The starting design is an 80-residue minibinder that rests its third and fourth helices, and the loop between them, against phosphoribosyl-AMP cyclohydrolase from Enorma.

Target: MTIDDLTFDDRGLIPAVVQQYDTGEVLMVAWMNAESLRLTQETGTTWFWSRSRQELWNKGATSGNMQQVKEVLADCDADTLLVKVDSPGPACHTGNRTCFFQHLGSAE

Starting binder: GLSEEEMLRRVIERLREALAEKGLELDEEARRVVEEVLRQIMENGPRSIRYMRYSEAHQRYVNEAMRVYFEIKREAEAAQ

In silico complex, binder last:
Amino acid sequence: MTIDDLTFDDRGLIPAVVQQYDTGEVLMVAWMNAESLRLTQETGTTWFWSRSRQELWNKGATSGNMQQVKEVLADCDADTLLVKVDSPGPACHTGNRTCFFQHLGSAE
Amino acid sequence: GLSEEEMLRRVIERLREALAEKGLELDEEARRVVEEVLRQIMENGPRSIRYMRYSEAHQRYVNEAMRVYFEIKREAEAAQ
């Protein structure tokens, strides 16, 4: 399967779940377009599309906490990616290991 | 094959066009950073990006330059 086989949404985007390759820990979720995915494949580092800034970004480029790609999988409908990475540092801009650190409580 | 200098020339030319469409200019400092990153990529391979750091102010320029570089590379390979 290649990039051309993927189902991008009407914005040209596909969601990517980023997982630590050896622990299975889900680190973050972000969006890719075809160009960021090609860059991810070419460089072995994760590249995303920023919906708010409308531009490419290379995760860890400033901090040095790069996510080194081990494997990229598509789900059964080819509309979601699982990106397995070796990420020794924090994956979230907050400094947390993952972006999933707040617990969703019951509404009142 | 394109030589390193010809690849850099082509990338910079197309990068300036792409940035202009976004209302941005490639100043001399950003150009120097872009060229250094691309030289490292061409000499050491694209995976070498993982050992590079560039300021937040330069990220936009470097990121667009990387996109342009691989676009030109793919075009050159397709022409063979």
């Amino acid at each position: 399967m290649t990039i051309d086989d993927l189902t991008f949404d009407d914005r040209g985007l596909i969601p990517a779940v980023v997982q630590q390759y050896d622990t299975g820990e889900v680190l973050m979720v972000a969006w890719m377009n075809a160009e960021s995915l090609r860059l991810t494949q070419e460089t072995g580092t994760t590249w995303f599309w920023s919906r708010s800034r409308q531009e490419l970004w290379n995760k860890g480029a400033t901090s040095g906490n790069m996510q080194q790609v081990k494997e990229v999988l598509a789900d059964c409908d080819a509309d979601t990616l699982l990106v397995k990475v070796d990420s020794p540092g924090p994956a979230c801009h907050t400094g947390n290991r993952t972006c999933f650190f707040q617990h969703l409580g019951s509404a009142e | 094959g394109l030589s390193e200098e010809e690849m850099l020339r082509r990338v910079i030319e197309r990068l300036r066009e792409a940035l202009a469409e976004k209302g941005l200019e490639l100043d001399e400092e950003a150009r120097r950073v872009v060229e250094e990153v691309l030289r490292q990529i061409m000499e050491n391979g694209p995976r070498s990006i993982r050992y590079m750091r560039y300021s937040e102010a330069h990220q936009r320029y470097v990121n667009e330059a990387m996109r342009v570089y691989f676009e030109i590379k793919r075009e050159a390979e397709a022409a063979q």

The binder's third helix lies against target Glu42, Thr43 and Gln68, and its loop follows target Ala61 to Gly64. Its fourth helix covers target Leu39 and Trp47, with salt bridges to target Glu35 and Glu55.

All structures and binding outcomes here come from computer prediction, not measurement. Each mutant is built on and compared with the template, the best design so far.

## Mutant 1

Is S55Q/R60M/F70L a gain, a loss or neutral for binding?

Prediction: A loss. Binder Arg60 gives up its salt bridge to target Glu55, a plausible cost, though the substitutions are not tested separately. Leu70 covers target Leu39 and Glu42 as phenylalanine did, and Gln55 finds no steady partner.

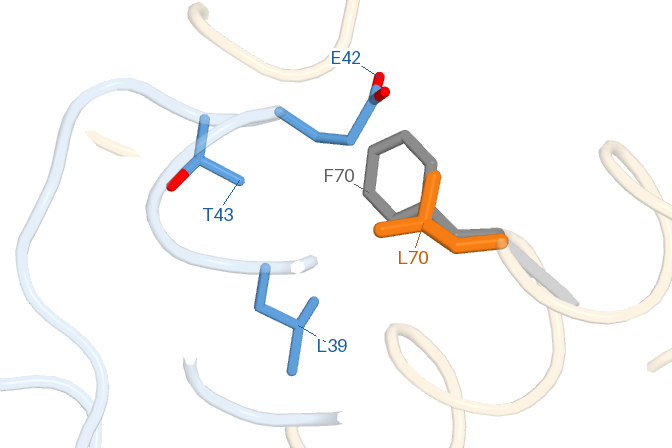
F70L beside target Leu39, Glu42 and Thr43, with the old side chain gray, the new one orange and target residues blue. Here and below, any dashes link polar atoms that lie close in one sampled model; a bond that most other predictions lack is treated as absent in the text.

## Mutant 2

Is V33L/Y54F affinity-enhancing, affinity-reducing or affinity-neutral?

Prediction: About neutral, so the template stays. Binder position 33 is off the interface. Loop residue 54 loses its packing against target Ala61 but keeps hydrogen bonds to Ala61 and Thr62, which use its backbone and need no tyrosine hydroxyl.

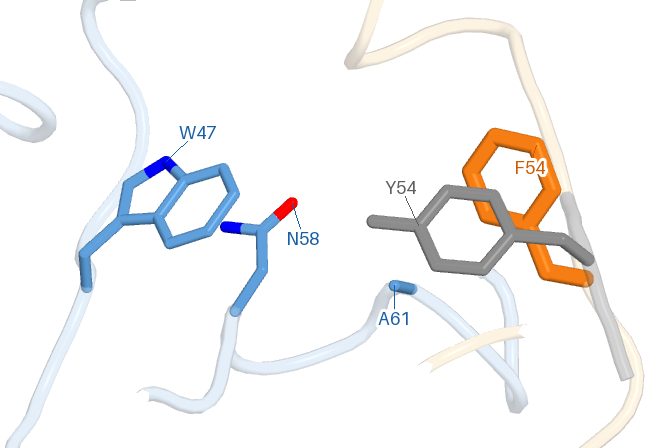
Y54F with target Trp47, Asn58 and Ala61.

## Mutant 3

Is binding tighter or looser after M66E?

Prediction: Much looser, with no reliable binding arrangement. Binder Met66, on the fourth helix, lies against target Trp47. A carboxylate probably pays heavily to shed its water beside that aromatic ring.

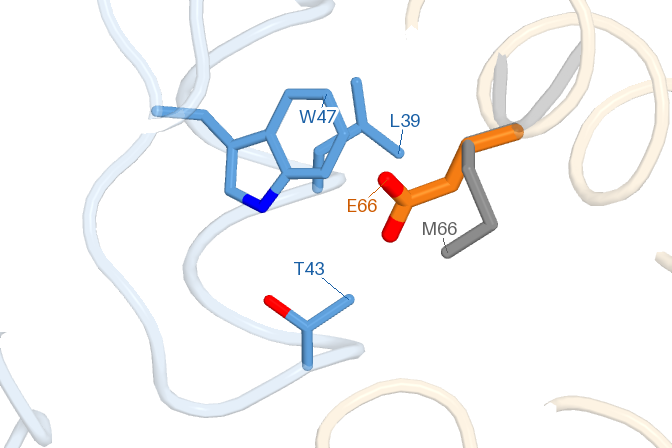
M66E laid onto the earlier pose, with target Leu39, Thr43 and Trp47.

## Mutant 4

Does P46A/I49Y/N63F/R74F retain less affinity than the template?

Prediction: No, it holds more, and becomes the template. Binder Ile49 touched only target Thr43, whereas Tyr49 also reaches Trp47, Asn58 and Met66 and hydrogen-bonds to Asn58. Binder Phe63 trades a hydrogen bond to the target's Leu56 backbone for packing across Trp47, Trp57, Asn58 and Ala61.

Binder Ala46 keeps target Glu42 but leaves Thr43. Phe74 rests on target Arg38, removing a like-charge pairing, and binder Arg67 takes over the salt bridge to target Glu35. Broader aromatic packing may explain the gain, but the four substitutions share the credit.

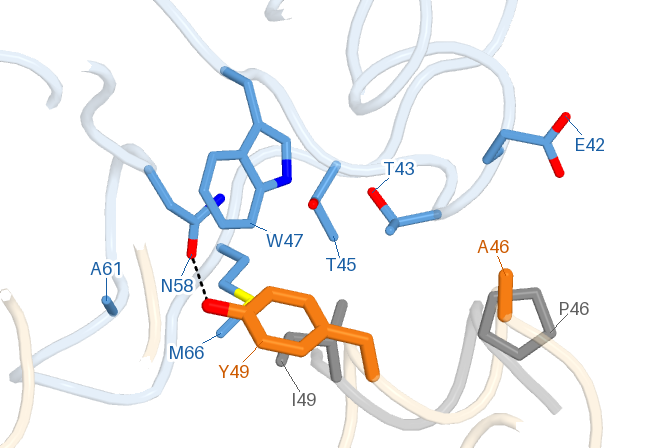
I49Y and P46A with target Glu42, Thr43, Trp47, Asn58 and Met66.

## Mutant 5

Can R47I be regarded as beneficial for engaging the target?

Prediction: No, it is strongly detrimental, and the binder finds no convincing placement. Binder Arg47, on the third helix, hydrogen-bonds to the backbone of target Gln41. Isoleucine's side chain cannot do so, which may account for the loss.

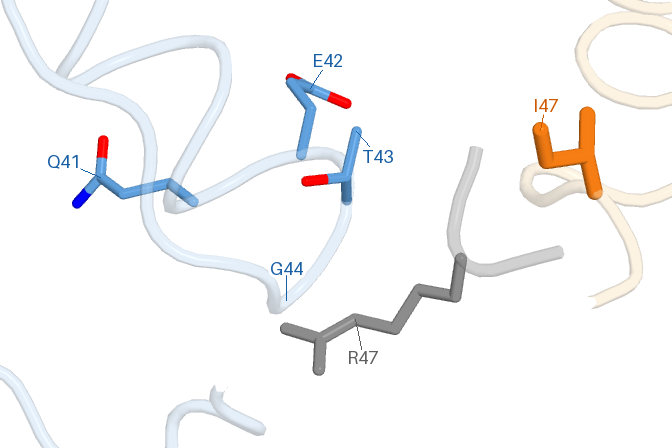
R47I laid onto the earlier pose, with target Gln41 to Gly44.

## Mutant 6

Does F74L count as a gain, a loss or neutral for binding?

Prediction: A large loss, leaving the pose uncertain. Binder Phe74 lies against target Arg38. Leucine may lack the reach or flat surface to pair with a guanidinium group, though this one contact hardly explains so large a drop.

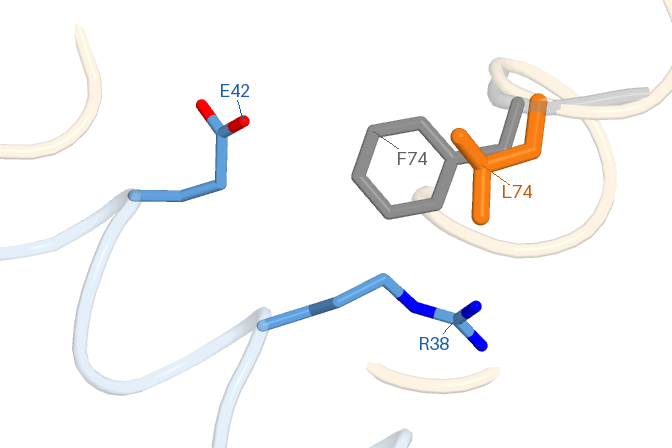
F74L laid onto the earlier pose, with target Arg38 and Glu42.

## Mutant 7

Does Y54F enhance affinity, reduce it or leave it unchanged?

Prediction: It enhances affinity and is carried forward. Binder residue 54 goes from packing against target Ala61 to a backbone-to-backbone hydrogen bond with it, while binder Glu56 eases off target Thr62. The loop may sit better without the hydroxyl. The same substitution was neutral alongside V33L in the starting design, so context seems to matter.

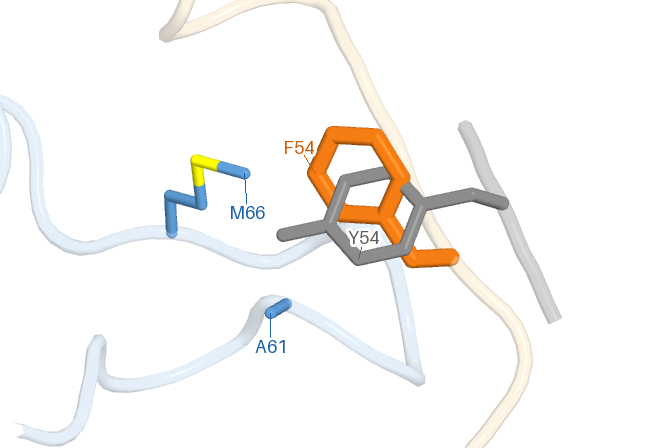
Y54F with target Ala61 and Met66.

## Mutant 8

Tighter or looser binding after R47E/R53H/E56I?

Prediction: Far looser. Binder Arg47 loses its hydrogen bond to the target's Gln41 backbone, and Arg53 its bonds to the Thr62 and Ser63 backbone. Their shorter replacements only graze the target, as does Ile56. Binder Glu47 also brings negative charge near target Glu42, which may add to the cost.

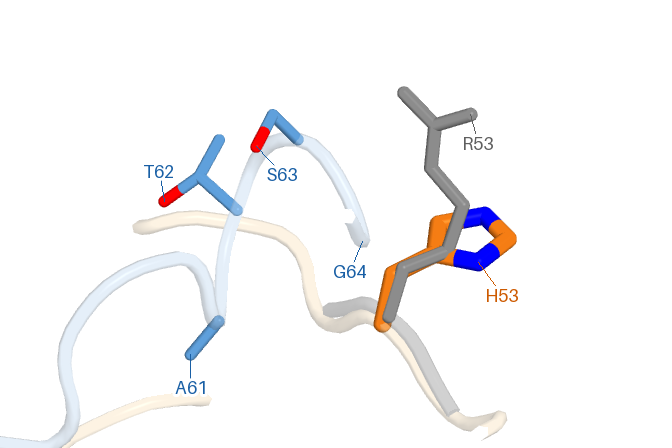
R53H with target Ala61 to Gly64.

## Mutant 9

Is less affinity retained after M52I/R53E/F54S/F63H?

Prediction: Yes, far less. Binder Glu53 and Ser54 lose the loop's hydrogen bonds to the target backbone at Ala61 to Ser63, and Ile52 makes only glancing contact. Binder His63 keeps target Trp47, Trp57 and Asn58 but loses Ala61. A loosened loop is a likely contributor.

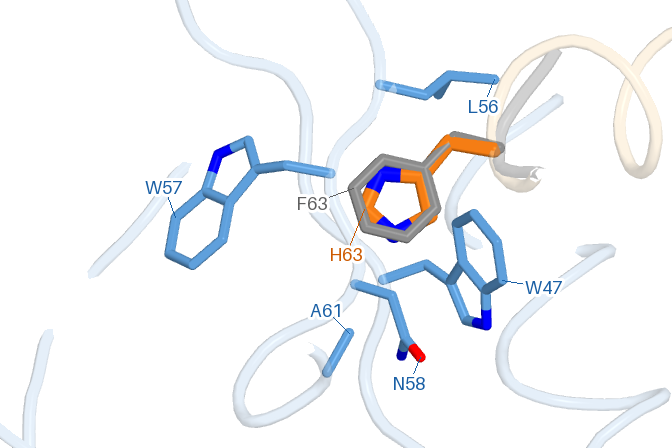
F63H with target Trp47, Trp57, Asn58 and Ala61.

## Mutant 10

Is R50L/F54L/E56L/M66W beneficial for target engagement?

Prediction: No, it is very harmful, and the binder adopts a different pose. Binder Leu50 leaves target Gln68 for Pro15 and Val29 to Trp31, while Trp66 leaves target Leu39 and Trp47 for Val17, Val26 and Val29. Binder Leu54 and Leu56 have no steady partners. The added hydrophobic bulk may suit the original site poorly.

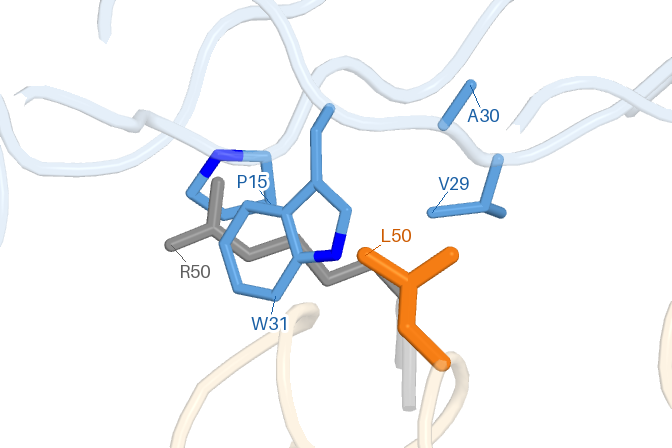
R50L with target Pro15, Val29, Ala30 and Trp31, the old binder laid onto the new pose.

## Mutant 11

Gain, loss or neutral: what does Y49P/R50Q/M66L do to binding?

Prediction: A large loss, with no dependable pose. The mutant removes binder Tyr49's broad packing and changes the residues facing target Gln68 and Leu39. Proline may also distort the third helix, but the individual effects cannot be separated.

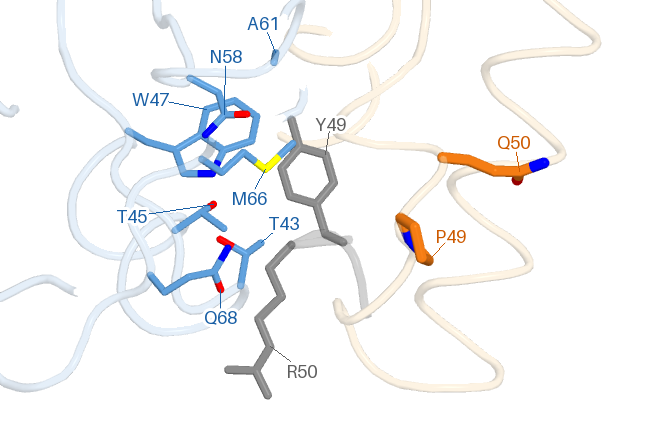
Y49P and R50Q laid onto the earlier pose, with target Thr43, Trp47, Asn58 and Gln68.

## Mutant 12

Is R50L/R53S/Q59H/M66W enhancing, reducing or neutral for affinity?

Prediction: Sharply reducing, and no trustworthy complex emerges. Binder Arg53 and Gln59 both hydrogen-bond to target Thr62 in the template, and their replacements may not reach it. R50L and M66W also appeared in mutant 10, so either could contribute.

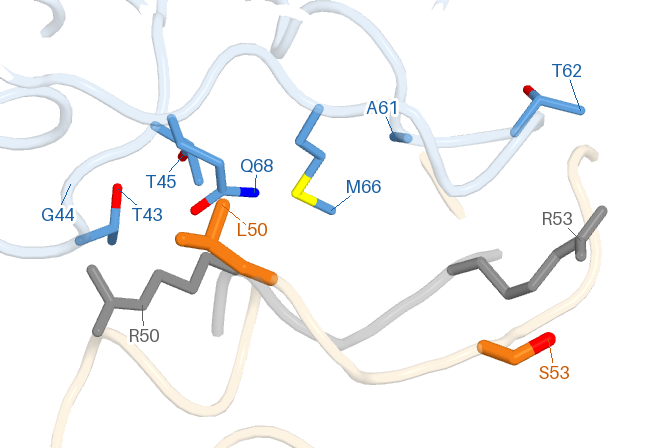
R50L and R53S laid onto the earlier pose, with target Thr62, Met66 and Gln68.

## Mutant 13

Does Y49I make binding tighter or looser?

Prediction: Much looser, with the placement unresolved. This lone reversion isolates binder Tyr49's value in the template. Isoleucine cannot hydrogen-bond to target Asn58 through its side chain and is probably too short to span target Thr43, Trp47 and Met66.

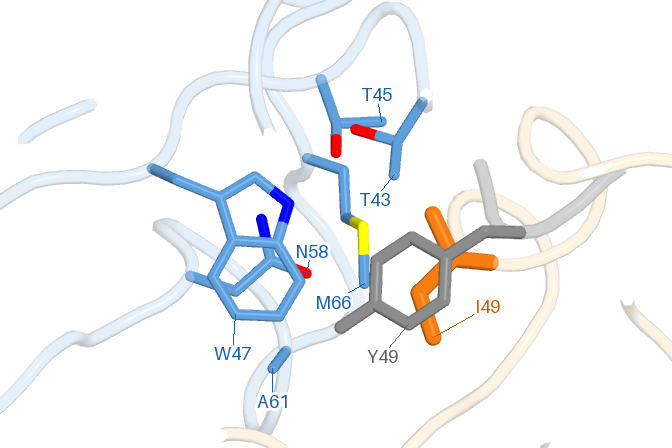
Y49I with target Thr43, Trp47, Asn58 and Met66.

## Mutant 14

Does A46Y/R47K/R50F/E56A hold less affinity than the template?

Prediction: Yes, much less. The pose shifts, and binder Tyr46 takes over target Thr43, Trp47 and the Asn58 hydrogen bond from Tyr49. Binder Lys47 bonds to target Gln68, Phe50 moves onto target Thr45, Gly60, Ala61 and Met66, and Ala56 stays clear. The new contacts apparently fail to repay Tyr49's displacement.

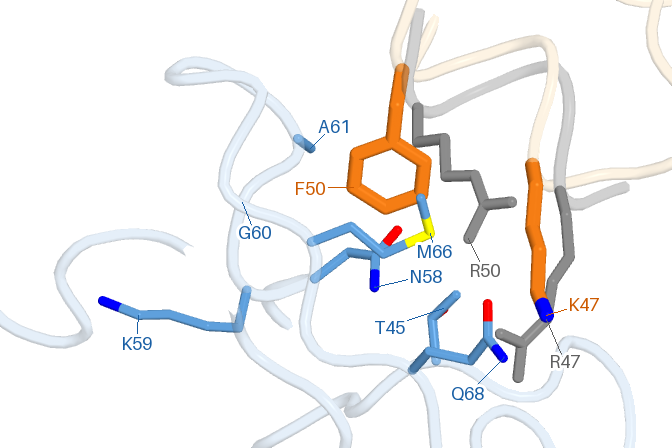
R50F and R47K with target Thr45, Ala61, Met66 and Gln68, the old binder laid onto the new pose.

## Mutant 15

Can A30S/E56R be considered helpful for engaging the target?

Prediction: Yes, it helps, and this is the new template. Binder Ser30 is off the interface, and Arg56 only brushes target Thr62, as glutamate did. Binder Arg47 gains contact with target Thr43, but the contacts offer little explanation.

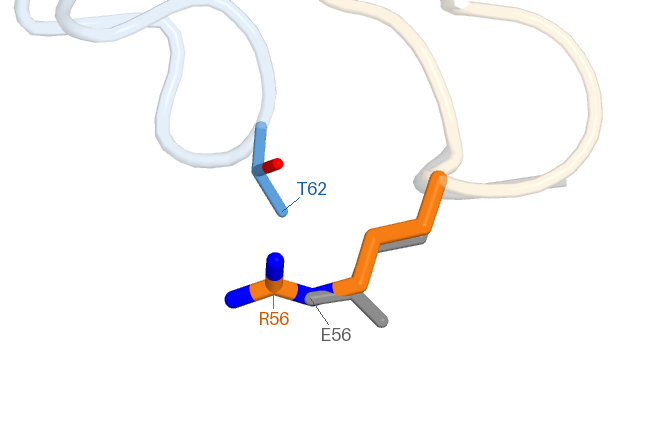
E56R beside target Thr62.

## Mutant 16

Is R53Y/F63W/R67H/F70Y a binding gain, a loss or neutral?

Prediction: A large loss. Binder Trp63 keeps phenylalanine's partners, and Tyr70 adds target Arg38. However, His67 replaces the salt bridge to target Glu35 with a hydrogen bond, and Tyr53 drops the bond to target Thr62. Binder Phe54 also loses its bond to target Ala61. Larger rings seem not to offset these polar losses.

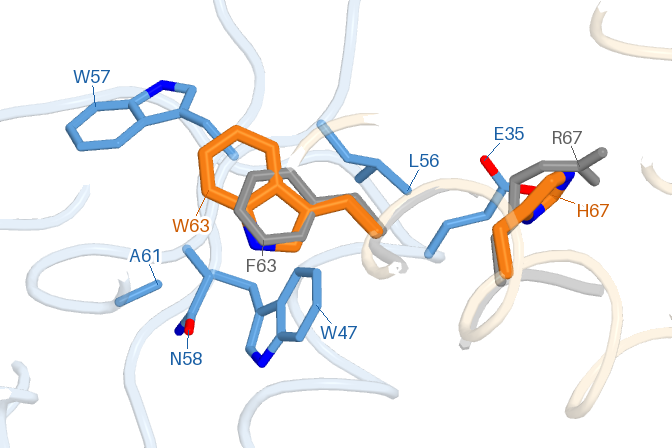
F63W and R67H with target Glu35, Trp47, Leu56, Trp57 and Asn58.

## Mutant 17

Does E17K/Y51H/F74R raise affinity, lower it or do neither?

Prediction: It raises affinity, and all three substitutions are kept. Binder Phe74 has no steady contact in this template, whereas Arg74 lies against target Arg38 despite their like charges. Guanidinium groups can stack, which may help. Binder Lys17 and His51 have no steady target partners, and the source of the gain remains unclear.

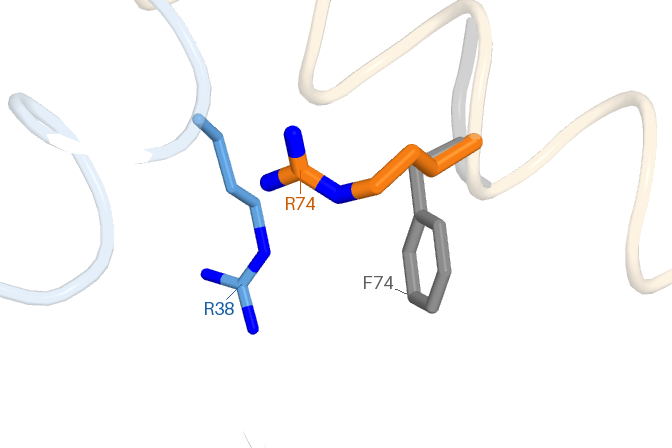
F74R beside target Arg38.

## Mutant 18

Tighter or looser after R50S?

Prediction: Neither, really, so the template stays. Binder Arg50 rests on target Gln68, which serine only skims, while binder Arg47 regains target Thr43. The long side chain at position 50 appears dispensable here.

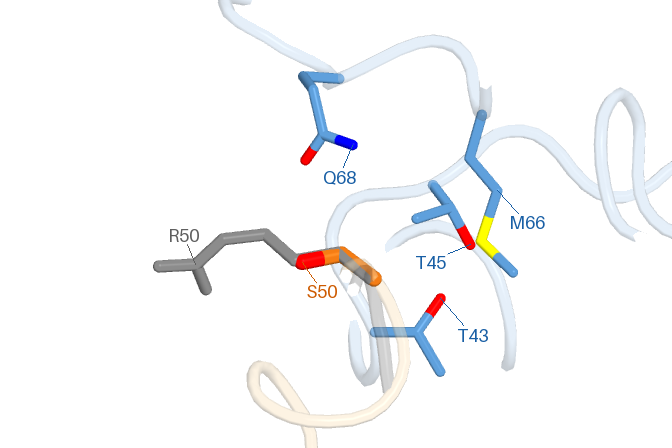
R50S with target Thr43, Thr45, Met66 and Gln68.

## Mutant 19

Does M52W keep less affinity than the template?

Prediction: Yes, far less. Binder Met52 just grazes target Gly64 and Met66. Trp52 presses onto target Thr43, while binder Tyr49 loses target Thr43 and Trp47, and Ala46 loses target Glu42. The bulky indole probably crowds Tyr49 out of position.

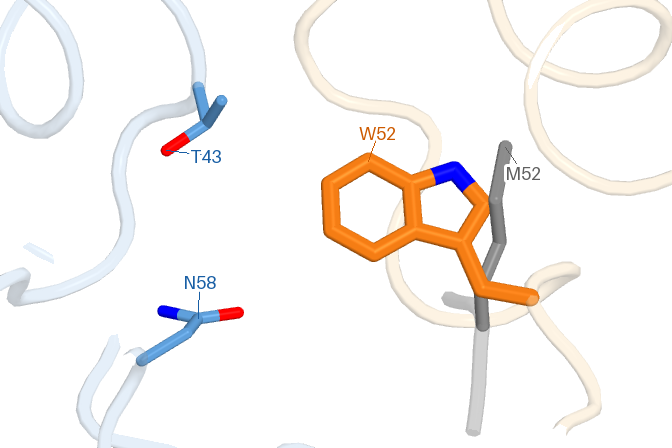
M52W with target Thr43 and Asn58.

## What the target wants

Mutant 17 is the best design overall. It has a confidently modelled interface and is predicted to bind far better than the start.

Final binder: GLSEEEMLRRVIERLRKALAEKGLELDEESRRVVEEVLRQIMENGARSYRHMRFSRAHQRYVFEAMRVYFEIKREAEAAQ

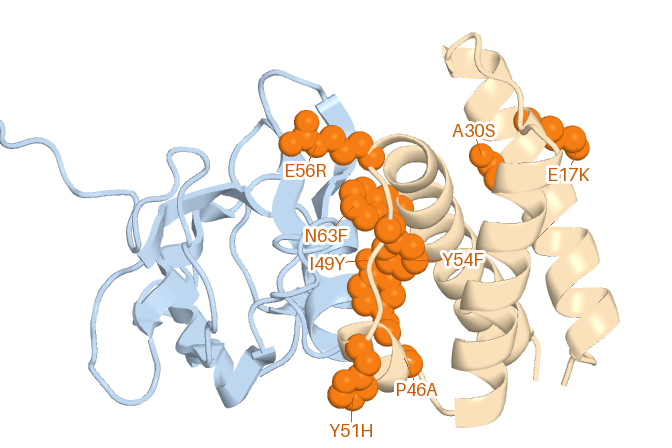
The final complex, with the target pale blue, the binder pale orange and side chains that differ from the start as orange spheres.

The predictions favor a hydrophobic center around target Trp47. Binder position 49 suits tyrosine, which packs there and hydrogen-bonds to target Asn58, and position 66 suits methionine against target Leu39 and Trp47. Phenylalanines at binder positions 63 and 70 complete this surface, though neither is tested alone.

Around that center, the favored binder has Phe54's backbone paired with target Ala61, Arg53 and Gln59 bonded to target Thr62, and Arg67 bridging to target Glu35. It keeps Arg47 at the end of the target's Glu35 to Thr43 helix and has arginine at 74 beside target Arg38. Binder position 50 tolerates serine.

The predictions disfavor glutamate at binder position 66, isoleucine at 47 or 49, leucine at 74, and combinations that strip the loop's hydrogen bonds. They also argue against added bulk that displaces Tyr49, even when it brings new contacts.